The target was UPF0235 protein LFW1441_00406, from Archaea.

Target sequence: MRFVVRVTPNAKETAFFMRDGVFCCRLKAKPLEGKANRELEETLSEALGKKVKIVRGAKSREKTCETDANEDDLKKIFDAGVAEPGQKGQ

Starting nanobody, numbered sequentially along the chain: QVQLQESGGGLVQAGGSLRLSCAVSGISVGTTNMYWYRQAPGKQRELVAIIFKKGRTAYADSAKGRFTISRDNTKNTVYLQMDNLKPEDTAVYYCNASEDGSNYWGQGTQVTVSS

Backbone model:
């Protein structure tokens, strides 16, 4: 399936949430040399348990991603509005 | 068949602590995203915490700083450590596993926090 995510790089914490019906993600990576794109793909792939690739908008804040993950699994994470703790909680 | 069974709930005074357990069979907690949800009477069920299959964790705002999700892969068990409990934490707590569109739920364990 394909889905759009709005990305905020250079954040203090990684977070997943919904805003105005849009999937939103804060990432710690700086928007340099594809680092934020790699972190987005890795972070979402980990969270969904399926490979996630950016297929459109690599240089945009709004990115189109493709995954074999189920839409319900995607919504489950983003609808809840969760954030990863800093360096503890693992 | 996949089974999830919660335990460790009970009555506790505000400021107290509880540790919930979720015993899992049929799937491995080390290779599956595991979730804690809660539902108070008359409220929608809400996500409290996630442990992702690769070990990262995430929390709802209501749980951050007070609750800790963890797992023991050798016992195939997921835990929720709940500290500094408040009456607002009173709910049935559910363990959940989700993989490839499949959803597995436990029967829940009651947590009651008195003021």
């Amino acid at each position: 399936m394909r889905f759009v995510v709005r990305v905020t790089p250079n954040a203090k914490e990684t977070a997943f949430f919904m805003r105005d019906g849009v999937f939103c993600c804060r990432l710690k990576a700086k928007p340099l040399e594809g680092k934020a794109n790699r972190e987005l793909e890795e972070t979402l792939s980990e969270a969904l348990g399926k490979k996630v690739k950016i297929v459109r908008g690599a240089k945009s804040r709004e990115k189109t991603c493709e995954t074999d993950a189920n839409e319900d699994d995607l919504k489950k994470i983003f609808d809840a509005g969760v954030a990863e703790p800093g360096q503890k909680g693992q | 068949q996949v089974q999830l069974q919660e335990s460790g709930g009970g009555l506790v005074q505000a400021g107290g602590s509880l540790r919930l357990s979720c015993a899992v069979s049929g799937i491995s907690v080390g290779t599956t995203n595991m979730y804690w949800y809660r539902q108070a009477p008359g409220k929608q069920r809400e996500l409290v915490a996630i442990i992702f299959k690769k070990g990262r964790t995430a929390y709802a705002d209501s749980a951050k700083g007070r609750f800790t999700i963890s797992r023991d892969n050798t016992k195939n068990t997921v835990y929720l450590q709940m500290d500094n409990l408040k009456p607002e934490d009173t709910a049935v707590y559910y363990c959940n596993a989700s993989e490839d569109g499949s959803n597995y739920w436990g029967q829940g364990t009651q947590v009651t926090v008195s003021s």

All structures, and all judgments of whether a swap strengthened or weakened binding, were computed rather than measured.

## Variant 1: S98R

The S98R variant showed reduced predicted binding to the target, so the starting design remained the running best. Ser98, in the binder's CDR3, had formed a hydrogen bond with target Asp73. Arginine could in principle pair with that carboxylate, but in this sequence context no reliable complex emerged, and the loss went unexplained.

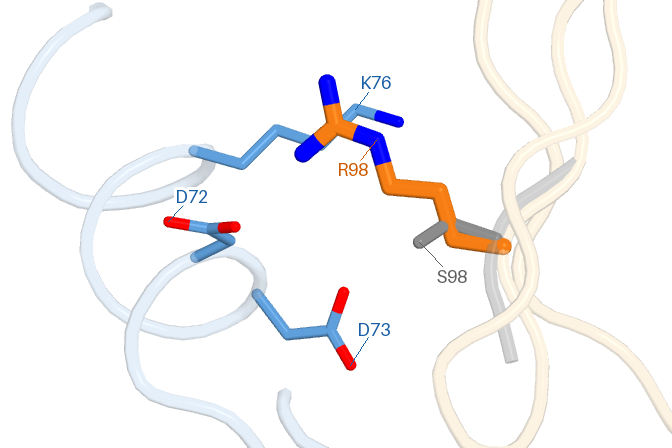
S98R near target Asp72, Asp73 and Lys76, with the variant overlaid on the earlier pose (old side chain gray, new one orange, target residues blue). Each close-up shows one of several predicted models, with close polar atoms joined by dashes; only those that persist from model to model count as bonds in the text.

## Variant 2: N103L

For variant N103L, predicted affinity was far lower than for the running best. Asn103 in CDR3 had been hydrogen-bonded to target Lys76. The variant could not be placed with confidence, but leucine cannot accept a hydrogen bond through its side chain and probably made a poor neighbor for the charged amine.

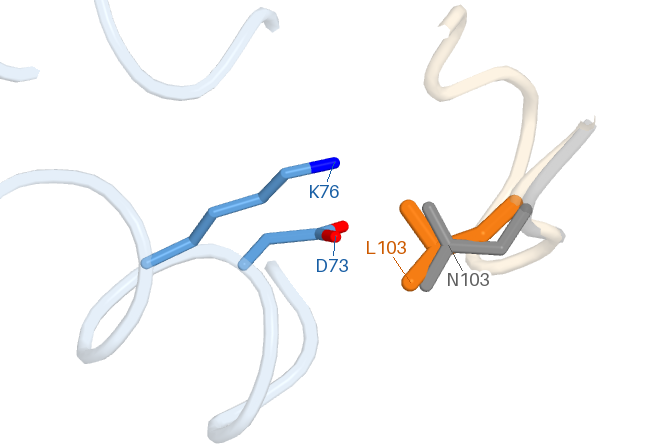
N103L overlaid on the earlier pose, beside target Asp73 and Lys76.

## Variant 3: G101S

After G101S, the computed affinity for the target was much lower. Gly101 in CDR3 had only grazed target Asn70 and Asp73, and the serine variant had no dependable binding mode. Such slight contact explained little; the loop may have needed glycine's small size or backbone freedom.

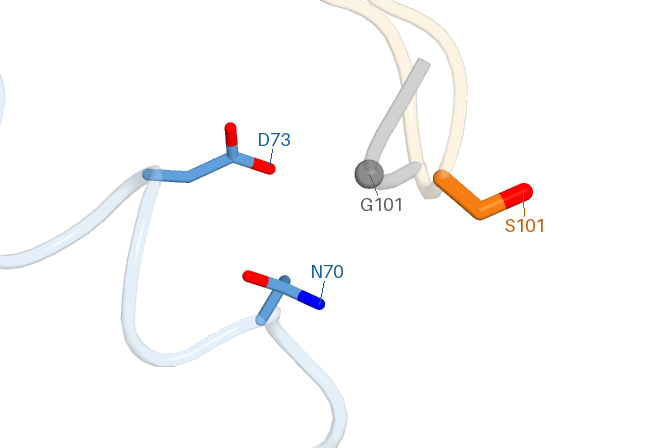
G101S superimposed on the earlier pose, with target Asn70 and Asp73.

## Variant 4: Y59F

Predicted binding by the Y59F variant trailed that of the running best. Tyr59 in CDR2 had rested against target Pro85 and shared a main-chain hydrogen bond with target Ala83. Phenylalanine could in principle preserve both interactions, yet its placement was uncertain. The contacts did not reveal why the hydroxyl mattered.

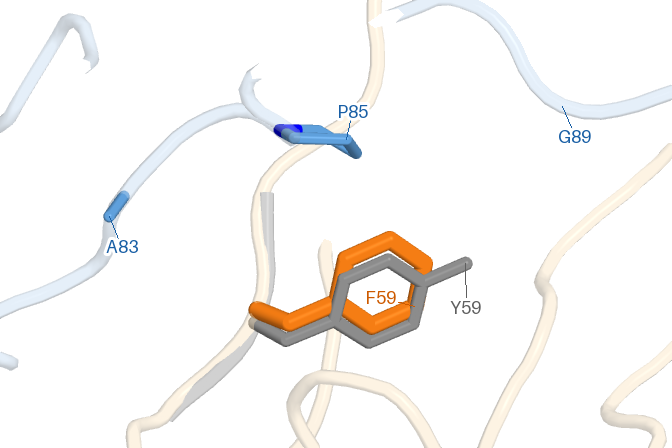
Y59F with target Ala83, Pro85 and Gly89.

## Variant 5: R56I

Modeling suggested that, upon R56I, the binder lost much of its affinity for the target. Arg56 in CDR2 had lain against target Glu46 and Glu84, forming salt bridges with both. No well-defined complex was found with isoleucine, presumably because a short, neutral side chain left those acids without their positive partner.

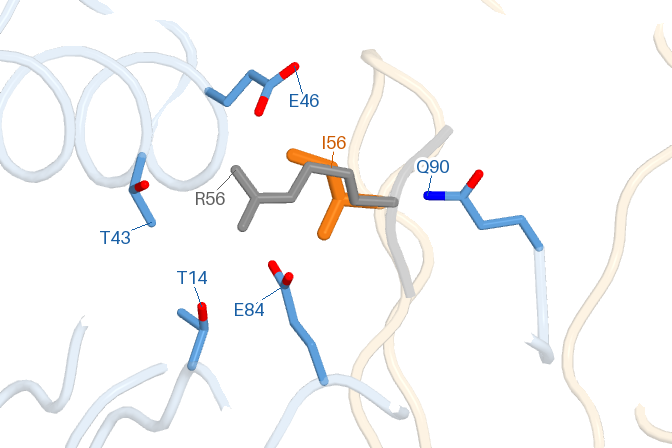
R56I overlaid on the earlier pose, near target Thr43, Glu46 and Glu84.

## Variant 6: Y59G

The Y59G variant showed sharply reduced binding in the prediction. Glycine kept the backbone atoms that had bonded to target Ala83 but lacked the ring that had covered target Pro85. Lost packing and a more flexible CDR2 may both have contributed, although the complex was too uncertain to tell.

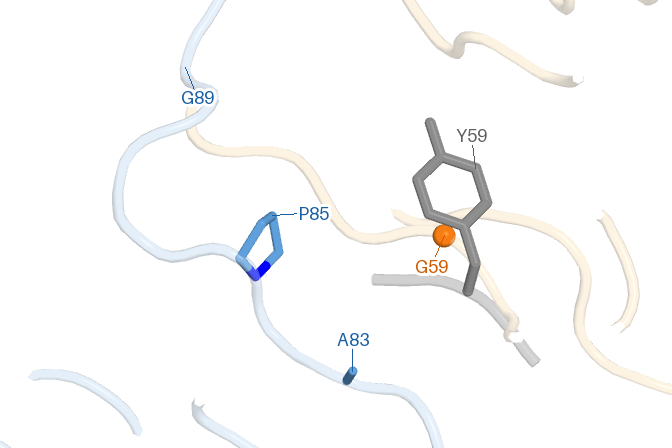
Y59G with target Ala83, Pro85 and Gly89.

## Variant 7: Y35Q

Variant Y35Q had a far lower computed affinity than the running best. Tyr35 in CDR1 had leaned on target Lys76, whereas the glutamine variant gave no trustworthy pose. An aromatic ring offers a broad, rigid surface to lysine's methylene groups, and a flexible amide was probably a poor substitute.

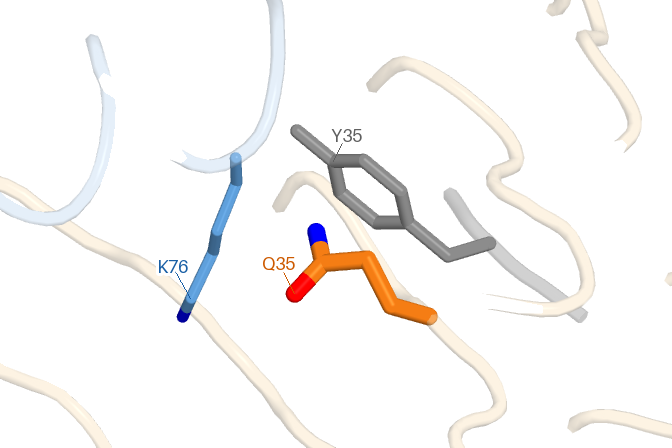
Y35Q beside target Lys76.

## Variant 8: T57D

After T57D, the expected affinity for the target was much lower. Thr57 in CDR2 had made only glancing contact with target Glu84 and Pro85, and the variant's orientation was unresolved. Repulsion from target Glu84 was possible, as was a need for the β-branched threonine to hold the local backbone in shape.

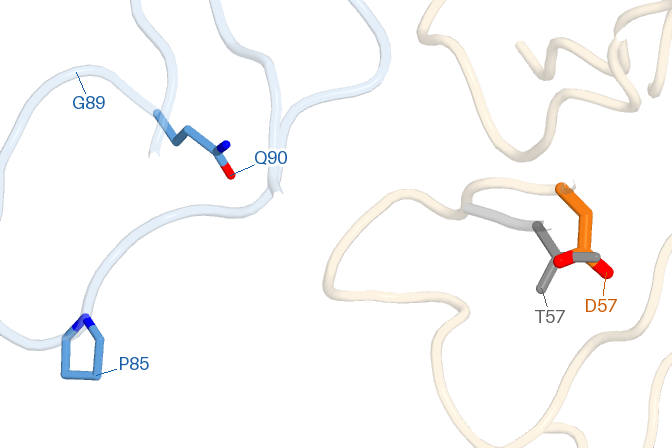
T57D with target Pro85, Gly89 and Gln90.

## Variant 9: N33L

Predicted binding by the N33L variant surpassed that of the running best, and the swap was carried forward. Asn33 in CDR1 had donated a hydrogen bond to the backbone of target Ala47; Leu33 instead packed against target Asp73. A polar group must shed water to form such a bond, so nonpolar contact may have been the better bargain here.

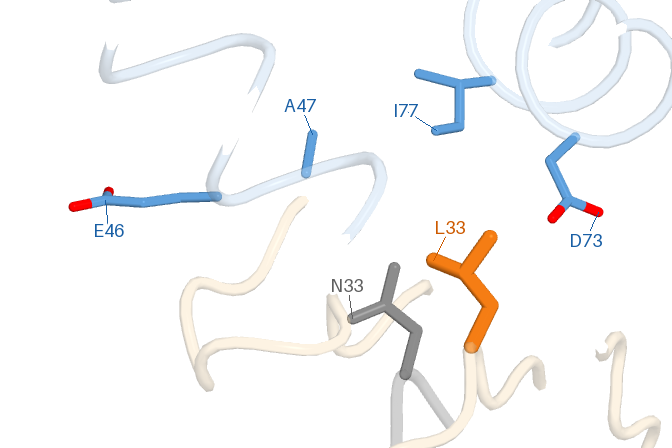
N33L among target Glu46, Ala47, Asp73 and Ile77.

## Variant 10: G101N

Modeling suggested that, upon G101N, the Leu33 binder suffered a large loss of affinity. Its Gly101 had merely brushed target Asn70, and asparagine yielded no credible complex. Together with the serine result, this pointed to a CDR3 conformation that depended on glycine, though the contacts could not establish it.

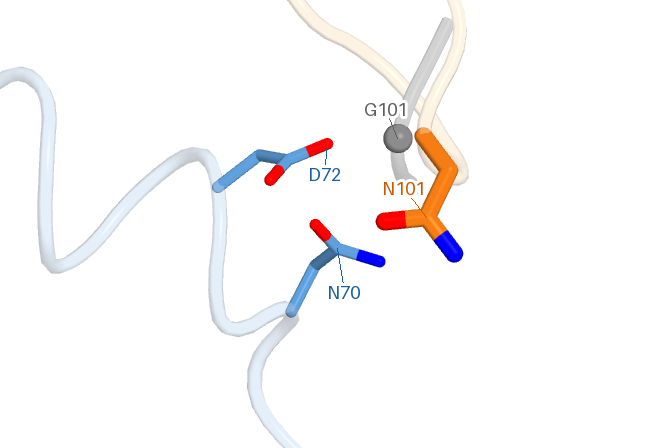
G101N overlaid on the earlier pose, near target Asn70 and Asp72.

## Variant 11: A58F

The A58F variant showed greatly improved predicted binding, and Phe58 joined Leu33 in the running best. Ala58 in CDR2 had touched target Val82 and Glu84. The phenyl ring kept these neighbors and also reached target Thr14, Phe16 and Ala83, apparently covering a partly hydrophobic patch too broad for a methyl group. Elsewhere, binder Ser98 moved its hydrogen bond from target Asp73 to Lys76, and binder Lys53 lost contact with target Gly49.

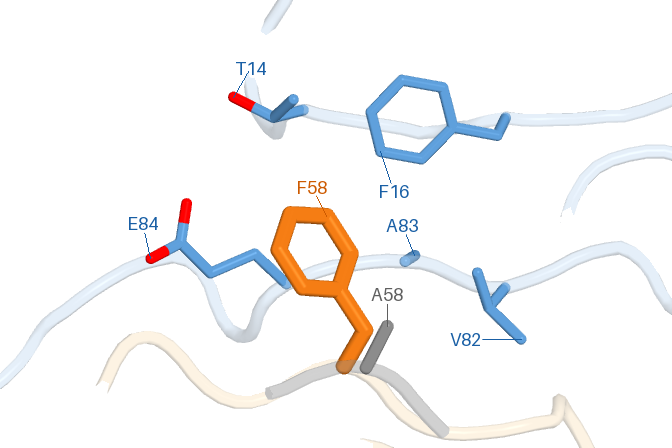
A58F among target Thr14, Phe16, Val82, Ala83 and Glu84.

## Variant 12: R56D

For variant R56D, modeled affinity fell far below that of the new running best. Binder Arg56 had by then been hydrogen-bonded to target Thr43 while still bridging target Glu46 and Glu84. Aspartate gave no reliable pose and would likely have been repelled by those acids. Since neutral isoleucine had also fared badly, the site seemed to need arginine's charge and reach.

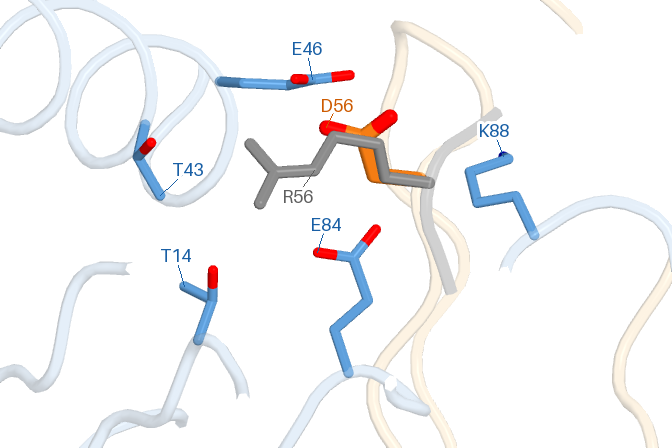
R56D superimposed on the earlier pose, near target Thr43, Glu46 and Glu84.

## Variant 13: S98D

After S98D, the predicted affinity for the target was far lower. Binder Ser98 had been hydrogen-bonded to target Lys76, a plausible partner for a carboxylate. Target Asp73 was also close, however, and repulsion from it may have prevailed. The variant's placement was too doubtful to confirm this.

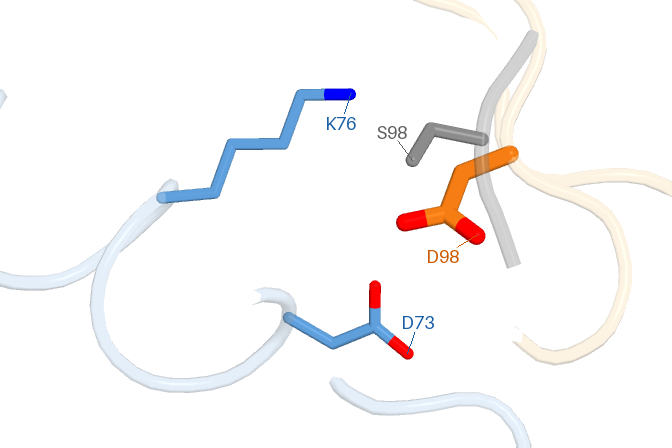
S98D overlaid on the earlier pose, with target Asp73 and Lys76.

## Variant 14: F58I

Computed binding by the F58I variant trailed that of the running best by a wide margin. Binder Phe58 had spanned from target Thr14 and Phe16 to the Val82–Glu84 stretch, whereas isoleucine produced no convincing complex. With both alanine and isoleucine outperformed, the ring's length and flat face seemed to matter more than hydrophobicity alone.

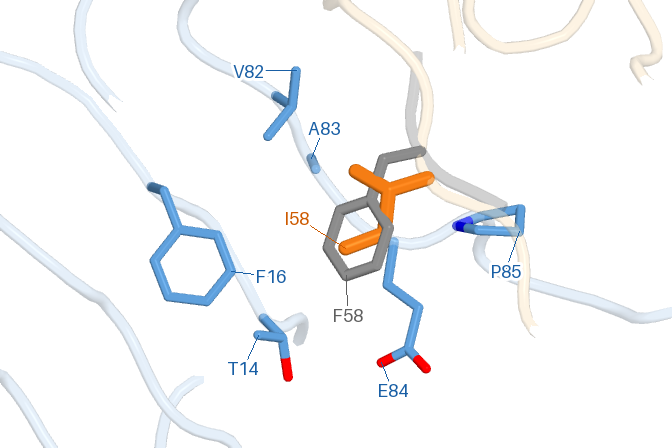
F58I with target Thr14, Phe16 and Val82 through Pro85.

## Variant 15: D100W

Modeling suggested that, upon D100W, the binder lost affinity for the target. Asp100 in CDR3 had formed a salt bridge with target Lys50. Trp100 instead lay against target Lys50 and Ala69, and the hydrogen bond between binder Ser98 and target Lys76 disappeared. The added packing apparently did not repay the lost polar interactions, and Asp100 was retained.

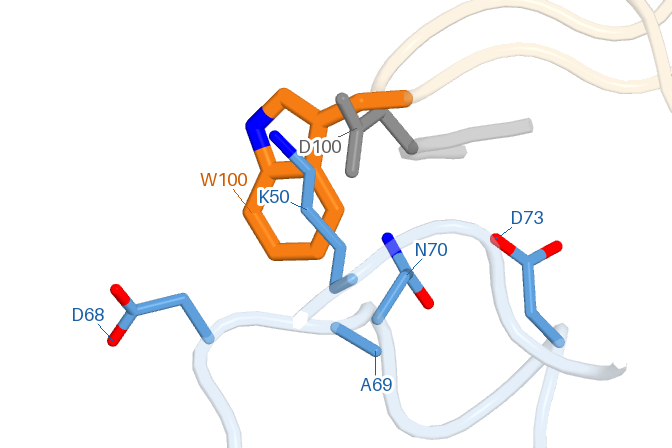
D100W near target Lys50, Asp68, Ala69, Asn70 and Asp73.

## Variant 16: S98R

The S98R variant, now made alongside Leu33 and Phe58, showed greatly improved predicted binding and became the running best. Binder Ser98's hydrogen bond to target Lys76 gave way to a salt bridge between Arg98 and target Asp73. Binder Tyr35 gained a hydrogen bond to the backbone of target Ala47, binder Phe52 reached target Thr43, and framework Leu47 shifted from target Ala80 to Ile77. Binder Asp100 lost its salt bridge with target Lys50.

The same swap had lowered predicted binding in the starting design. Leu33, Phe58 or both may have seated the binder so that arginine could reach its partner, but no variant separated their contributions.

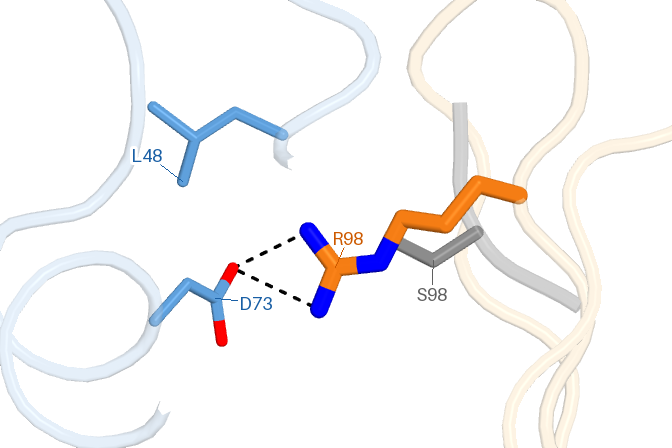
S98R near target Leu48 and Asp73, with the previous binder overlaid on the new pose.

## Variant 17: T57Y

Variant T57Y had a far lower predicted affinity than the running best and was not kept. Binder Thr57 had only skimmed target Ala83, Glu84 and Pro85, and the tyrosine variant could not be positioned reliably. Those contacts offered no clear cause. Because aspartate had also been unfavorable, threonine may have served to support the backbone between binder Arg56 and Phe58.

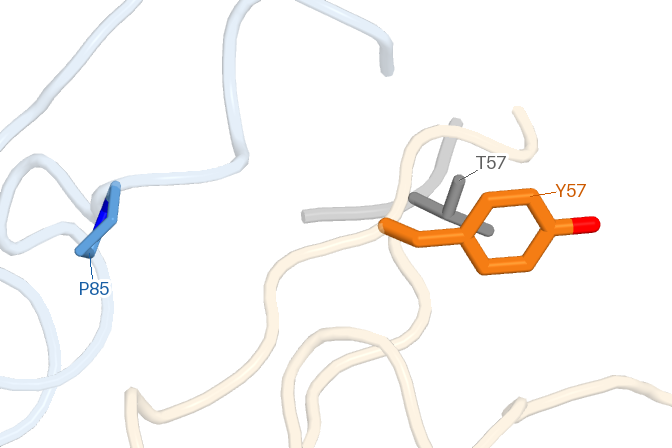
T57Y beside target Pro85.

## The design and its interface

The overall best design carried N33L, A58F and S98R. Its predicted binding was far better than that of the starting nanobody, and its interface was modeled with confidence.

Final sequence: QVQLQESGGGLVQAGGSLRLSCAVSGISVGTTLMYWYRQAPGKQRELVAIIFKKGRTFYADSAKGRFTISRDNTKNTVYLQMDNLKPEDTAVYYCNAREDGSNYWGQGTQVTVSS

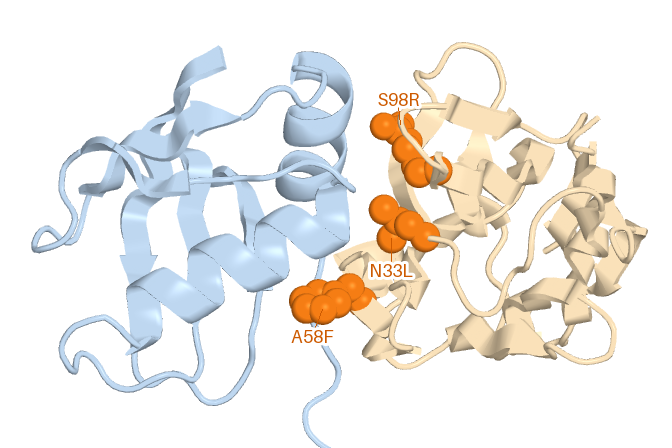
The whole final complex, with the target pale blue, the binder pale orange and the side chains that differ from the start as orange spheres.

For this target, the predictions favored an aromatic anchor supported by arginines facing acidic residues. In CDR2, Phe58 covered target Thr14, Phe16, Thr43 and Val82–Glu84, while Arg56 paired with target Glu46 and Glu84, and Tyr59 met target Ala83 and Pro85. In CDR3, Arg98 paired with target Asp73, a benefit seen only with Leu33 and Phe58 already present. In CDR1, leucine was preferred to asparagine at position 33, though it was not a main contact in the final model, and tyrosine to glutamine at 35.

Untested positions completed the interface. Binder Phe52 lay against target Thr43, Glu46 and Ala47. From the framework, Tyr37 met target Lys76, Leu47 met target Ile77 and Val82, and Ala60 touched target Ala80. Binder Asp61 made main-chain hydrogen bonds with target Ala80 and Gly81, and binder Lys64 paired with target Glu13.

The predictions disfavored aspartate at binder positions 56, 57 and 98, isoleucine at 56 or 58, any of the tested truncations of Tyr59, and the hydrophobic replacements tried for Asp100 and Asn103. They also favored leaving Thr57 and Gly101 alone: both had scarcely touched the target, yet every swap tried there was costly.